# Side-chain replacements in a nanobody against Sen15

The target is a tRNA-splicing endonuclease subunit Sen15 domain-containing protein from Wallemia mellicola: MESTYKFKHIQPYLSKYPKLSLSLFQTYHDLSLSQKWYSIDFIELEELKYVILVGKKTMKHNDTVIIPTNIYDNLSLDLLNNIISSTDYSRDVHYISIVGQDSSCVYYRIQAGLMKPDDLRVL

The starting binder is a 123-residue nanobody: QVQLVESGGGLVQAGGSLRLSCAASGFTSSIPVSGWYRQAPGKEREFVAAIIVRNGNTYYADSVKGRFTISRDNAKNTVYLQMNSLKPEDTAVYYCAVRLPRTGGTPRLQTYWGQGTQVTVSS

This is the structural model for those sequences.
């Protein structure tokens, strides 16, 4: 029932951002129904025309940021850096979810230093 | 506790200019994103402009590109919207918005809204 309730909340984002719809839906479906995460919320980044997920795998875990993308759209480094900068999640664990043609999700962990210009300004 | 105070709205003739200001206070963390939204009577609130504080990148709705400029005074925690070449369709209540981390809450980020300032553009 909670996954069904959250599905109704995702639908507006799927309609508003059709290019994101496959990656957002399949990532949510995998985390919610297959992996059964304790909590999942959506963060709309309207300025970037993007939606990300933030959640906890278990009640004891810290928040994890999941950035859905599909294999066709090739998420640029510039967009990734702006997503991270707009959320101030620099200390949290970040993953990219890459959704393939077969609707499979592959997750890659992102190191904050590689993705944020501010981490390089000292150099 | 978070307070956003807009100012600078008013009545202006088509082709004129206005500058909106939004002072933010009552927060304990840096502001990752500041922005402006607007709502015309009988319509949904829509995105106008945003600035990512960390890198200074700006984003605009297509309807205002080239006419509106968002900027920020970091020392005063104040964001501005310079509105030039105003059109009657720009008539709306303009809302300042910030996206901030929530202390101890879920979702991790929350958008805070000001009370709004009326902008009326006469033909």
């Amino acid at each position: 029932m909670e996954s069904t309730y959250k599905f109704k909340h995702i639908q507006p984002y799927l309609s508003k951002y059709p290019k994101l719809s496959l990656s957002l839906f399949q990532t949510y479906h995998d985390l919610s129904l297959s992996q059964k995460w304790y909590s999942i919320d959506f963060i709309e980044l309207e300025e970037l025309k993007y939606v990300i997920l933030v959640g906890k795998k278990t009640m004891k875990h810290n928040d994890t940021v999941i950035i859905p993308t599909n294999i066709y759209d090739n998420l640029s480094l510039d967009l990734l850096n702006n997503i991270i900068s707009s959320t101030d999640y620099s200390r949290d664990v970040h993953y990219i979810s890459i959704v393939g043609q077969d609707s499979s999700c592959v997750y890659y962990r992102i190191q904050a230093g590689l993705m944020k210009p501010d981490d390089l300004r000292v150099l | 506790q978070v307070q956003l105070v807009e100012s600078g709205g008013g009545l202006v003739q088509a082709g004129g200019s206005l500058r909106l200001s939004c002072a933010a206070s009552g927060f304990t963390s840096s502001i990752p994103v500041s922005g402006w939204y607007r709502q015309a009577p009988g319509k949904e609130r829509e995105f106008v402009a945003a600035i990512i504080v960390r890198n200074g990148n700006t984003y605009y709705a297509d309807s205002v590109k080239g006419r509106f400029t968002i900027s920020r005074d970091n020392a005063k925690n104040t964001v501005y919207l310079q509105m030039n070449s105003l059109k009657p369709e720009d008539t709306a209540v303009y809302y300042c918005a910030v996206r901030l981390p929530r202390t101890g809450g879920t979702p991790r980020l929350q958008t805070y809204w000001g009370q709004g300032t009326q902008v009326t553009v006469s033909s």

The site on the target is rich in acidic residues. It includes helix residues Glu46, Glu47, Leu48, Asn82 and Ser85 to Thr87, strand residues Asp41 to Leu45, and loop residues Asp63, Asp88 and Asp92. The nanobody meets it with its framework and its three binding loops, CDR1 to CDR3.

Numbering is sequential along each chain and follows no antibody scheme. All structures and binding effects here are computed, and would need testing by experiment.

## Arg99 to Lys

Checked computationally, Arg99 to Lys looks like a downgrade. In the starting design, this CDR3 arginine forms a salt bridge with target Glu47, whereas the lysine variant cannot be placed reliably. Positive charge alone seems insufficient, perhaps because lysine lacks arginine's reach and flat hydrogen-bonding head.

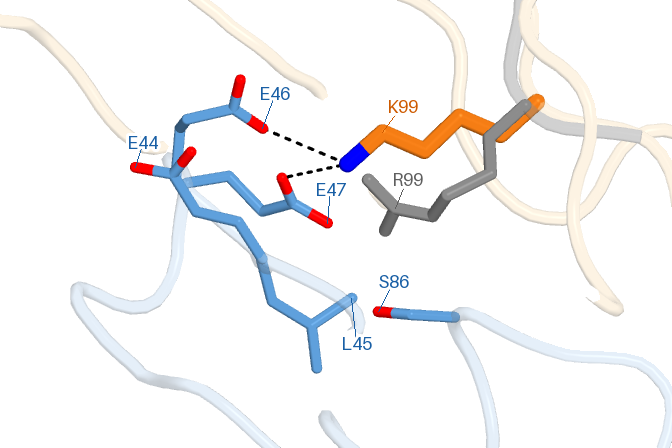
Arg99 to Lys, with the old side chain gray, the new one orange, and target residues including Glu47 and Ser86 blue. Throughout, dashed lines are the polar contacts of just the one model drawn; the description keeps to bonds found in a majority of the models.

## Pro107 to Gly

With Pro107 to Gly installed, the nanobody is predicted to be an equivalent binder. This CDR3 proline only grazes target Asp41 and Ile43, and glycine is similarly marginal near Asp63 and Asp92. Binder Leu109 loses contact with target Tyr89 at no evident cost. The starting design stays.

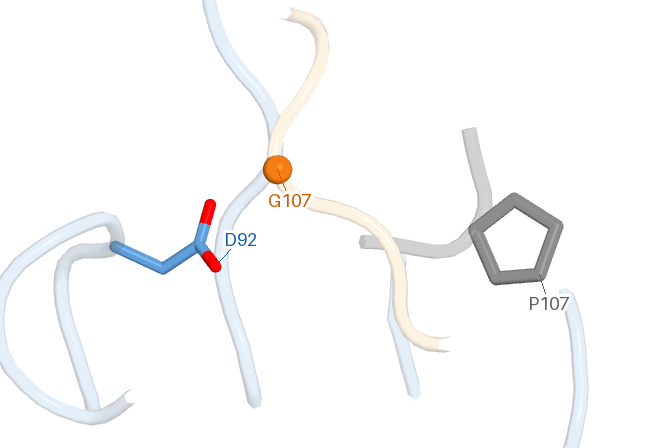
Pro107 to Gly near target Asp92, with the old binder overlaid on the new pose.

## Leu109 to Tyr

When Leu109 to Tyr is introduced, predicted binding improves. The CDR3 leucine rests against target Ile43, Thr87 and Tyr89. Tyrosine keeps the Ile43 and Thr87 contacts and adds hydrogen bonds to Asp92 and the backbone of Asp88.

A ring tipped with a hydroxyl plausibly suits this partly nonpolar, partly acidic surface, outweighing the loss of the Tyr89 contact and of that between binder Pro32 and target Asp88. Tyr109 is carried forward.

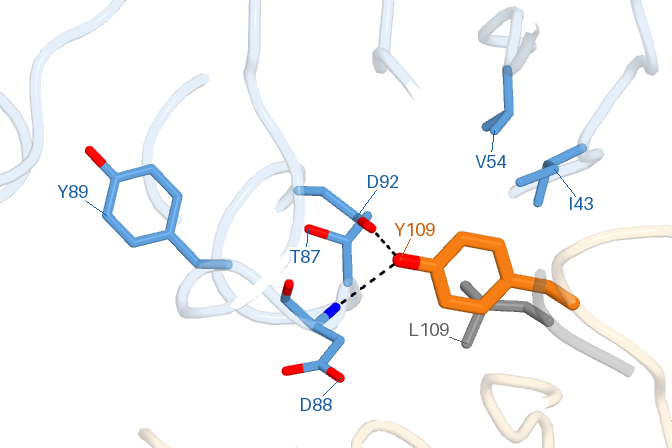
Leu109 to Tyr among target Ile43, Thr87, Asp88, Tyr89 and Asp92.

## Arg99 to Phe

Predicted binding after Arg99 to Phe is far worse than that of the best design so far. No dependable pose emerges. An aromatic ring offers bulk but cannot form the salt bridge to target Glu47, which probably accounts for the loss.

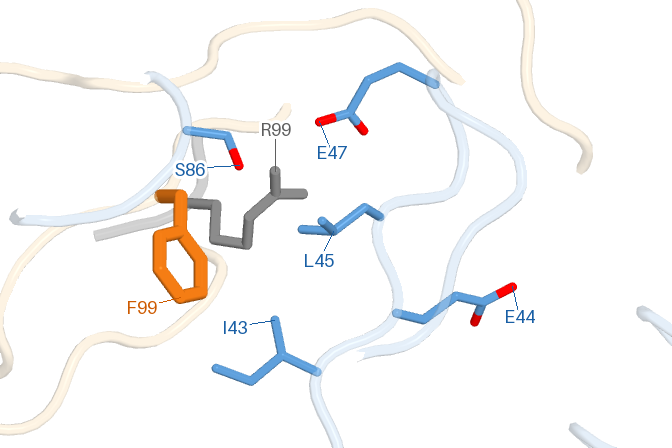
Arg99 to Phe, overlaid on the earlier pose, near target Ile43 and Glu47.

## Arg99 to Ala

In the model, Arg99 to Ala looks like a large downgrade. Alanine cannot reproduce the pairing with target Glu47, and the binding arrangement becomes uncertain. Since a small side chain also fares badly, crowding alone is unlikely to explain this position's sensitivity.

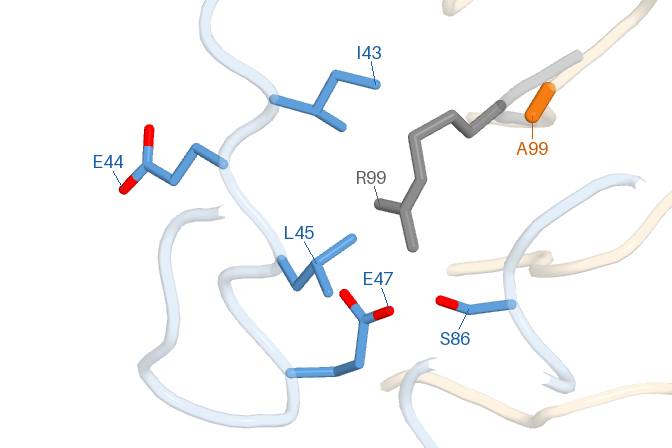
Arg99 to Ala, overlaid on the earlier pose, near target Leu45 and Glu47.

## Arg99 to Asn

With Arg99 to Asn in place, the nanobody is expected to be a much inferior binder. Asparagine can donate hydrogen bonds, but it is short and neutral, and again the pose is unreliable. Polarity apparently cannot substitute for the salt bridge to target Glu47.

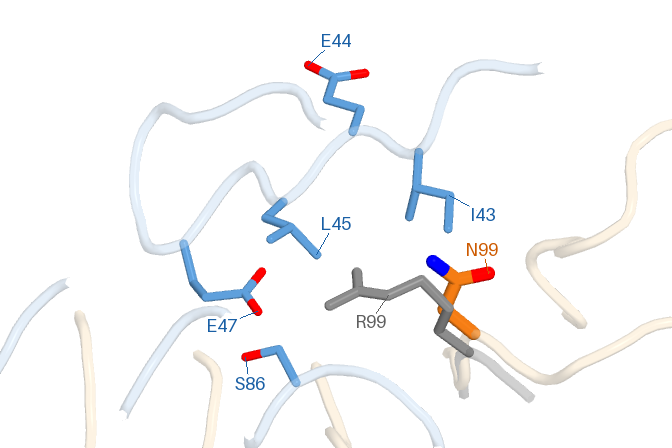
Arg99 to Asn near target Glu44, Glu47 and Ser86.

## Arg99 to Gln and Pro101 to Val

When Arg99 to Gln and Pro101 to Val enter CDR3 together, computed binding declines sharply. Beforehand, the arginine pairs with target Glu47 and the proline lies against target Asp88. Afterwards, no contacts can be assigned with confidence. Losing arginine could suffice, so the effect of valine remains unknown.

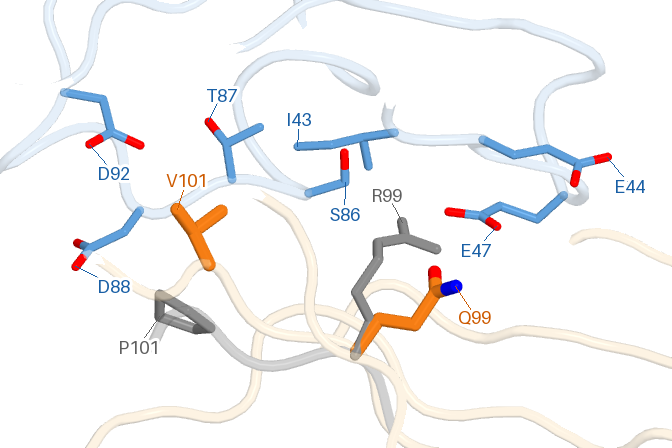
Arg99 to Gln and Pro101 to Val, overlaid on the earlier pose, near target Glu47 and Asp88.

## Arg99 to Leu and Tyr109 to Asp

Modelled binding after Arg99 to Leu and Tyr109 to Asp is far worse than that of the best design so far. The variant has no trustworthy pose. Leucine removes the charge that pairs with target Glu47, while aspartate gives up the ring and may repel target Asp88 and Asp92. These effects cannot be separated, and the binder keeps Arg99 and Tyr109.

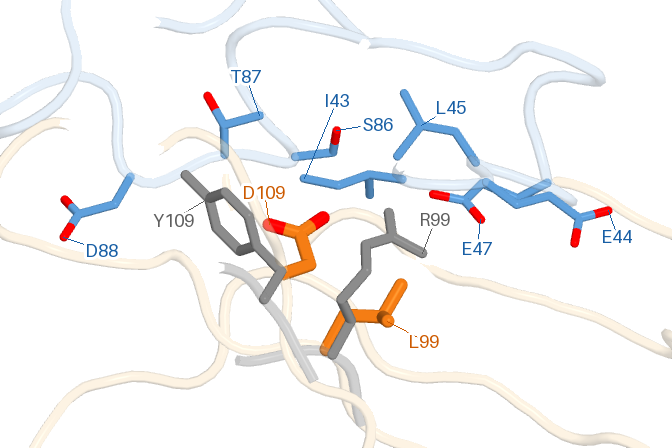
Arg99 to Leu and Tyr109 to Asp, overlaid on the earlier pose, near target Ile43, Glu47 and Asp88.

## Gly104 to Tyr

By computation, Gly104 to Tyr looks like an upgrade. Neither residue at this CDR3 position touches the target consistently, so direct contact does not explain the gain.

Elsewhere, binder Arg99 gains packing against target Leu45, and binder Pro107 against target Asp41, although binder Arg108 approaches the like charge of target Arg91. Replacing flexible glycine may favor a useful loop shape. Tyr104 is carried forward.

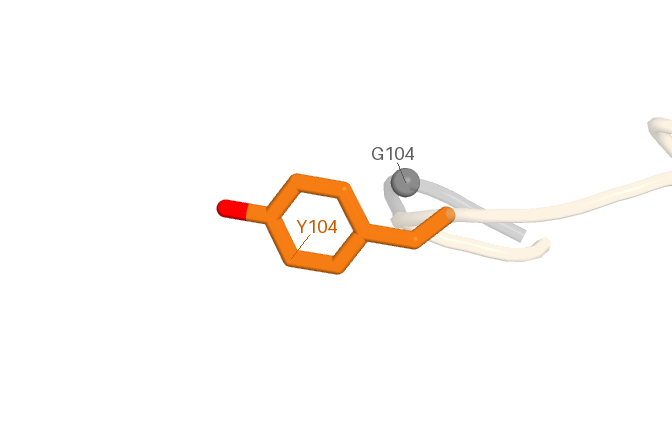
Gly104 to Tyr, with no target residue near enough to draw.

## Pro32 to Leu and Tyr59 to Leu

With Pro32 to Leu and Tyr59 to Leu installed, the nanobody is predicted to be a superior binder. In CDR1, Leu32 keeps proline's contact with target Ser86 and also reaches Asp88. In CDR2, Leu59 preserves packing against target Glu47 and Leu48 but gives up tyrosine's hydrogen bond to Asn82.

CDR3 contacts change too. Binder Arg102 gains salt bridges to target Asp63 and Asp92, while binder Arg99 loses its packing against target Leu45, and binder Arg108 against target Val54 and Asp63. The new charge pairs may contribute, but neither replacement can be credited alone. Both are carried forward.

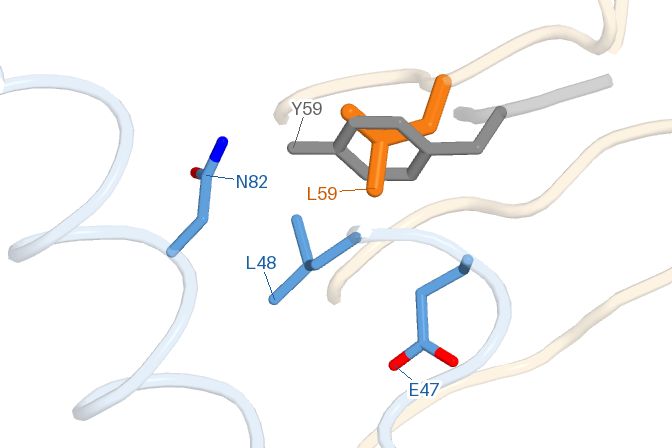
Tyr59 to Leu beside target Glu47, Leu48 and Asn82.

## Asn57 to Ala

When Asn57 to Ala is introduced into CDR2, predicted binding holds steady. A hydrogen bond to target Asn82 gives way to a glancing contact. New packing may compensate, including that of binder Ile52 and Asn55 against target Ser86 and Ser85, respectively. Asn57 stays.

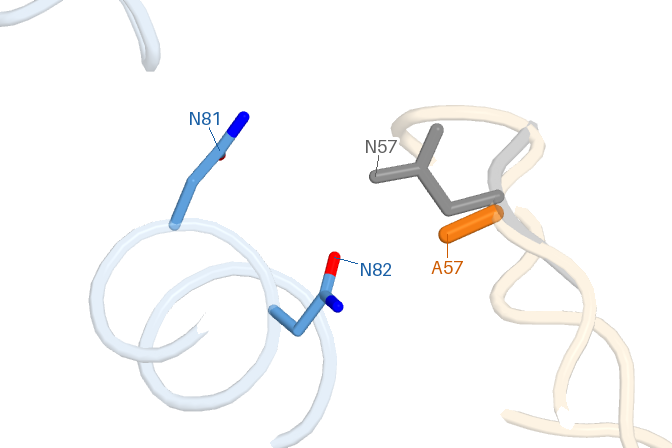
Asn57 to Ala beside target Asn81 and Asn82.

## Arg54 to Lys

Computed binding after Arg54 to Lys is on par with that of the best design so far. This CDR2 arginine leans on target Ser85, which lysine only brushes. Unlike binder Arg99, it has no salt bridge to lose, which may explain the tolerance. The replacement is not kept.

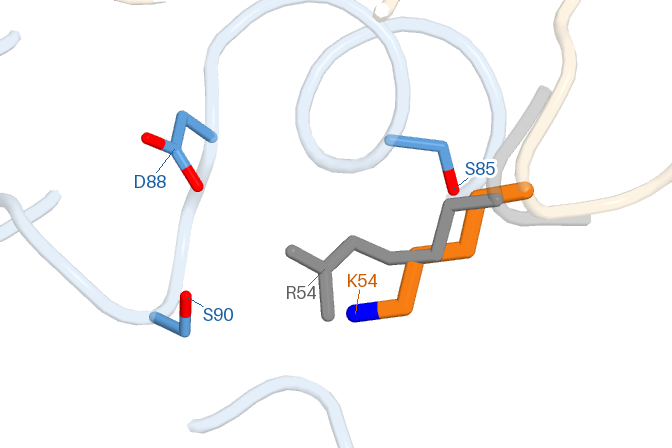
Arg54 to Lys near target Ser85, Asp88 and Ser90.

## Leu59 to Lys

Checked in silico, Leu59 to Lys looks like a severe downgrade. Leucine sits against target Glu47 and Leu48, while the lysine variant finds no convincing pose. Although the glutamate might attract lysine, this spot seems to prefer the uncharged packing surface of leucine or tyrosine. Leu59 stays.

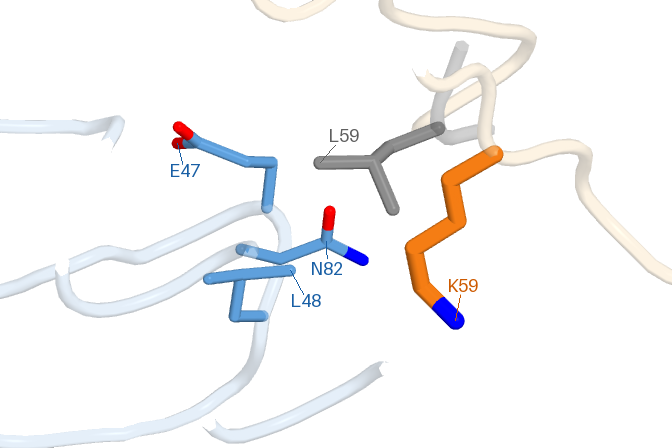
Leu59 to Lys beside target Glu47, Leu48 and Asn82.

## Ile52 to Leu and Thr103 to Trp

With Ile52 to Leu and Thr103 to Trp in place, the nanobody is expected to bind about equally well. In CDR2, leucine retains contact with target Asn82 but loses Ser85. In CDR3, tryptophan only skims target Arg91, as threonine does.

Other changes may offset each other: for example, binder Arg102 loses its salt bridge to target Asp63 as binder Arg108 regains packing there. Neither replacement is kept.

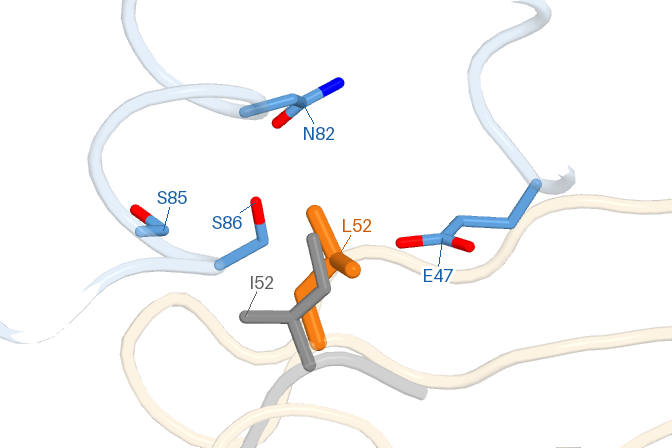
Ile52 to Leu near target Asn82, Ser85 and Ser86.

## Val33 to Pro and Pro107 to Leu

When Val33 to Pro and Pro107 to Leu are introduced, predicted binding declines steeply. Binder Pro107 lies against target Asp41 and Val54, whereas leucine contacts Val54, Asp63, Val65, Tyr89 and Asp92 and hydrogen-bonds to Asp63 through its own backbone.

However, the pose shifts. In CDR1, Pro33 loses valine's contact with target Ser86, and binder Leu32 parts from target Ser86 and Asp88. These losses may outweigh the local gain, though neither replacement is tested alone. Both are discarded.

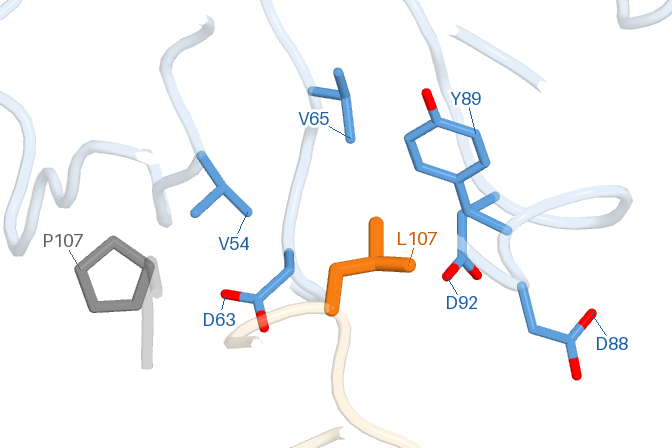
Pro107 to Leu near target Val54, Asp63 and Tyr89, with the old binder overlaid on the new pose.

## The resulting design and the target's preferences

The best design overall has this sequence: QVQLVESGGGLVQAGGSLRLSCAASGFTSSILVSGWYRQAPGKEREFVAAIIVRNGNTLYADSVKGRFTISRDNAKNTVYLQMNSLKPEDTAVYYCAVRLPRTYGTPRYQTYWGQGTQVTVSS

It carries Pro32 to Leu, Tyr59 to Leu, Gly104 to Tyr and Leu109 to Tyr. It is predicted to bind far better than the starting design, with a confidently modelled interface. In this complex, binder Tyr104 hydrogen-bonds to target Asn62, and binder Tyr109 to the backbone of target Thr87.

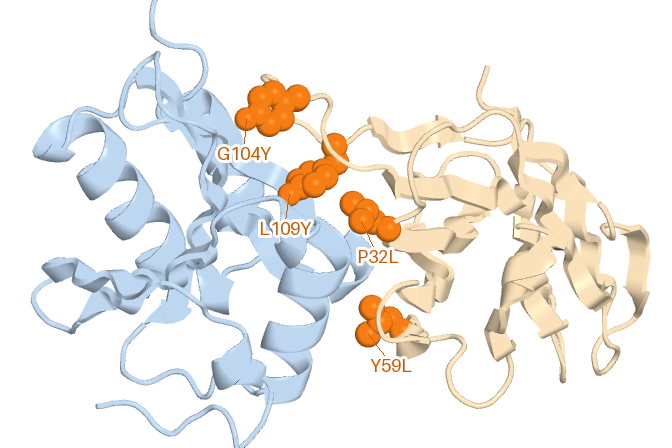
The whole final complex, with the target pale blue, the binder pale orange and the replaced side chains as orange spheres.

The predictions favor, above all, arginine at binder position 99, paired with target Glu47. Binder Arg102 and Arg45 also form salt bridges to the acidic surface, though neither is varied. At position 109, tyrosine is favored, packing against target Ile43 and Thr87 while offering a hydrogen bond. Tyrosine is also preferred to glycine at 104, and leucines at 32 and 59 are favored as a pair. Binder positions 52, 54, 57 and 103 tolerate the replacements tried, without gain.

The predictions argue against replacing binder Arg99, even with lysine, and against placing lysine at position 59 merely because an acid lies nearby. They also disfavor gaining CDR3 contacts at the expense of CDR1 packing against target Ser86.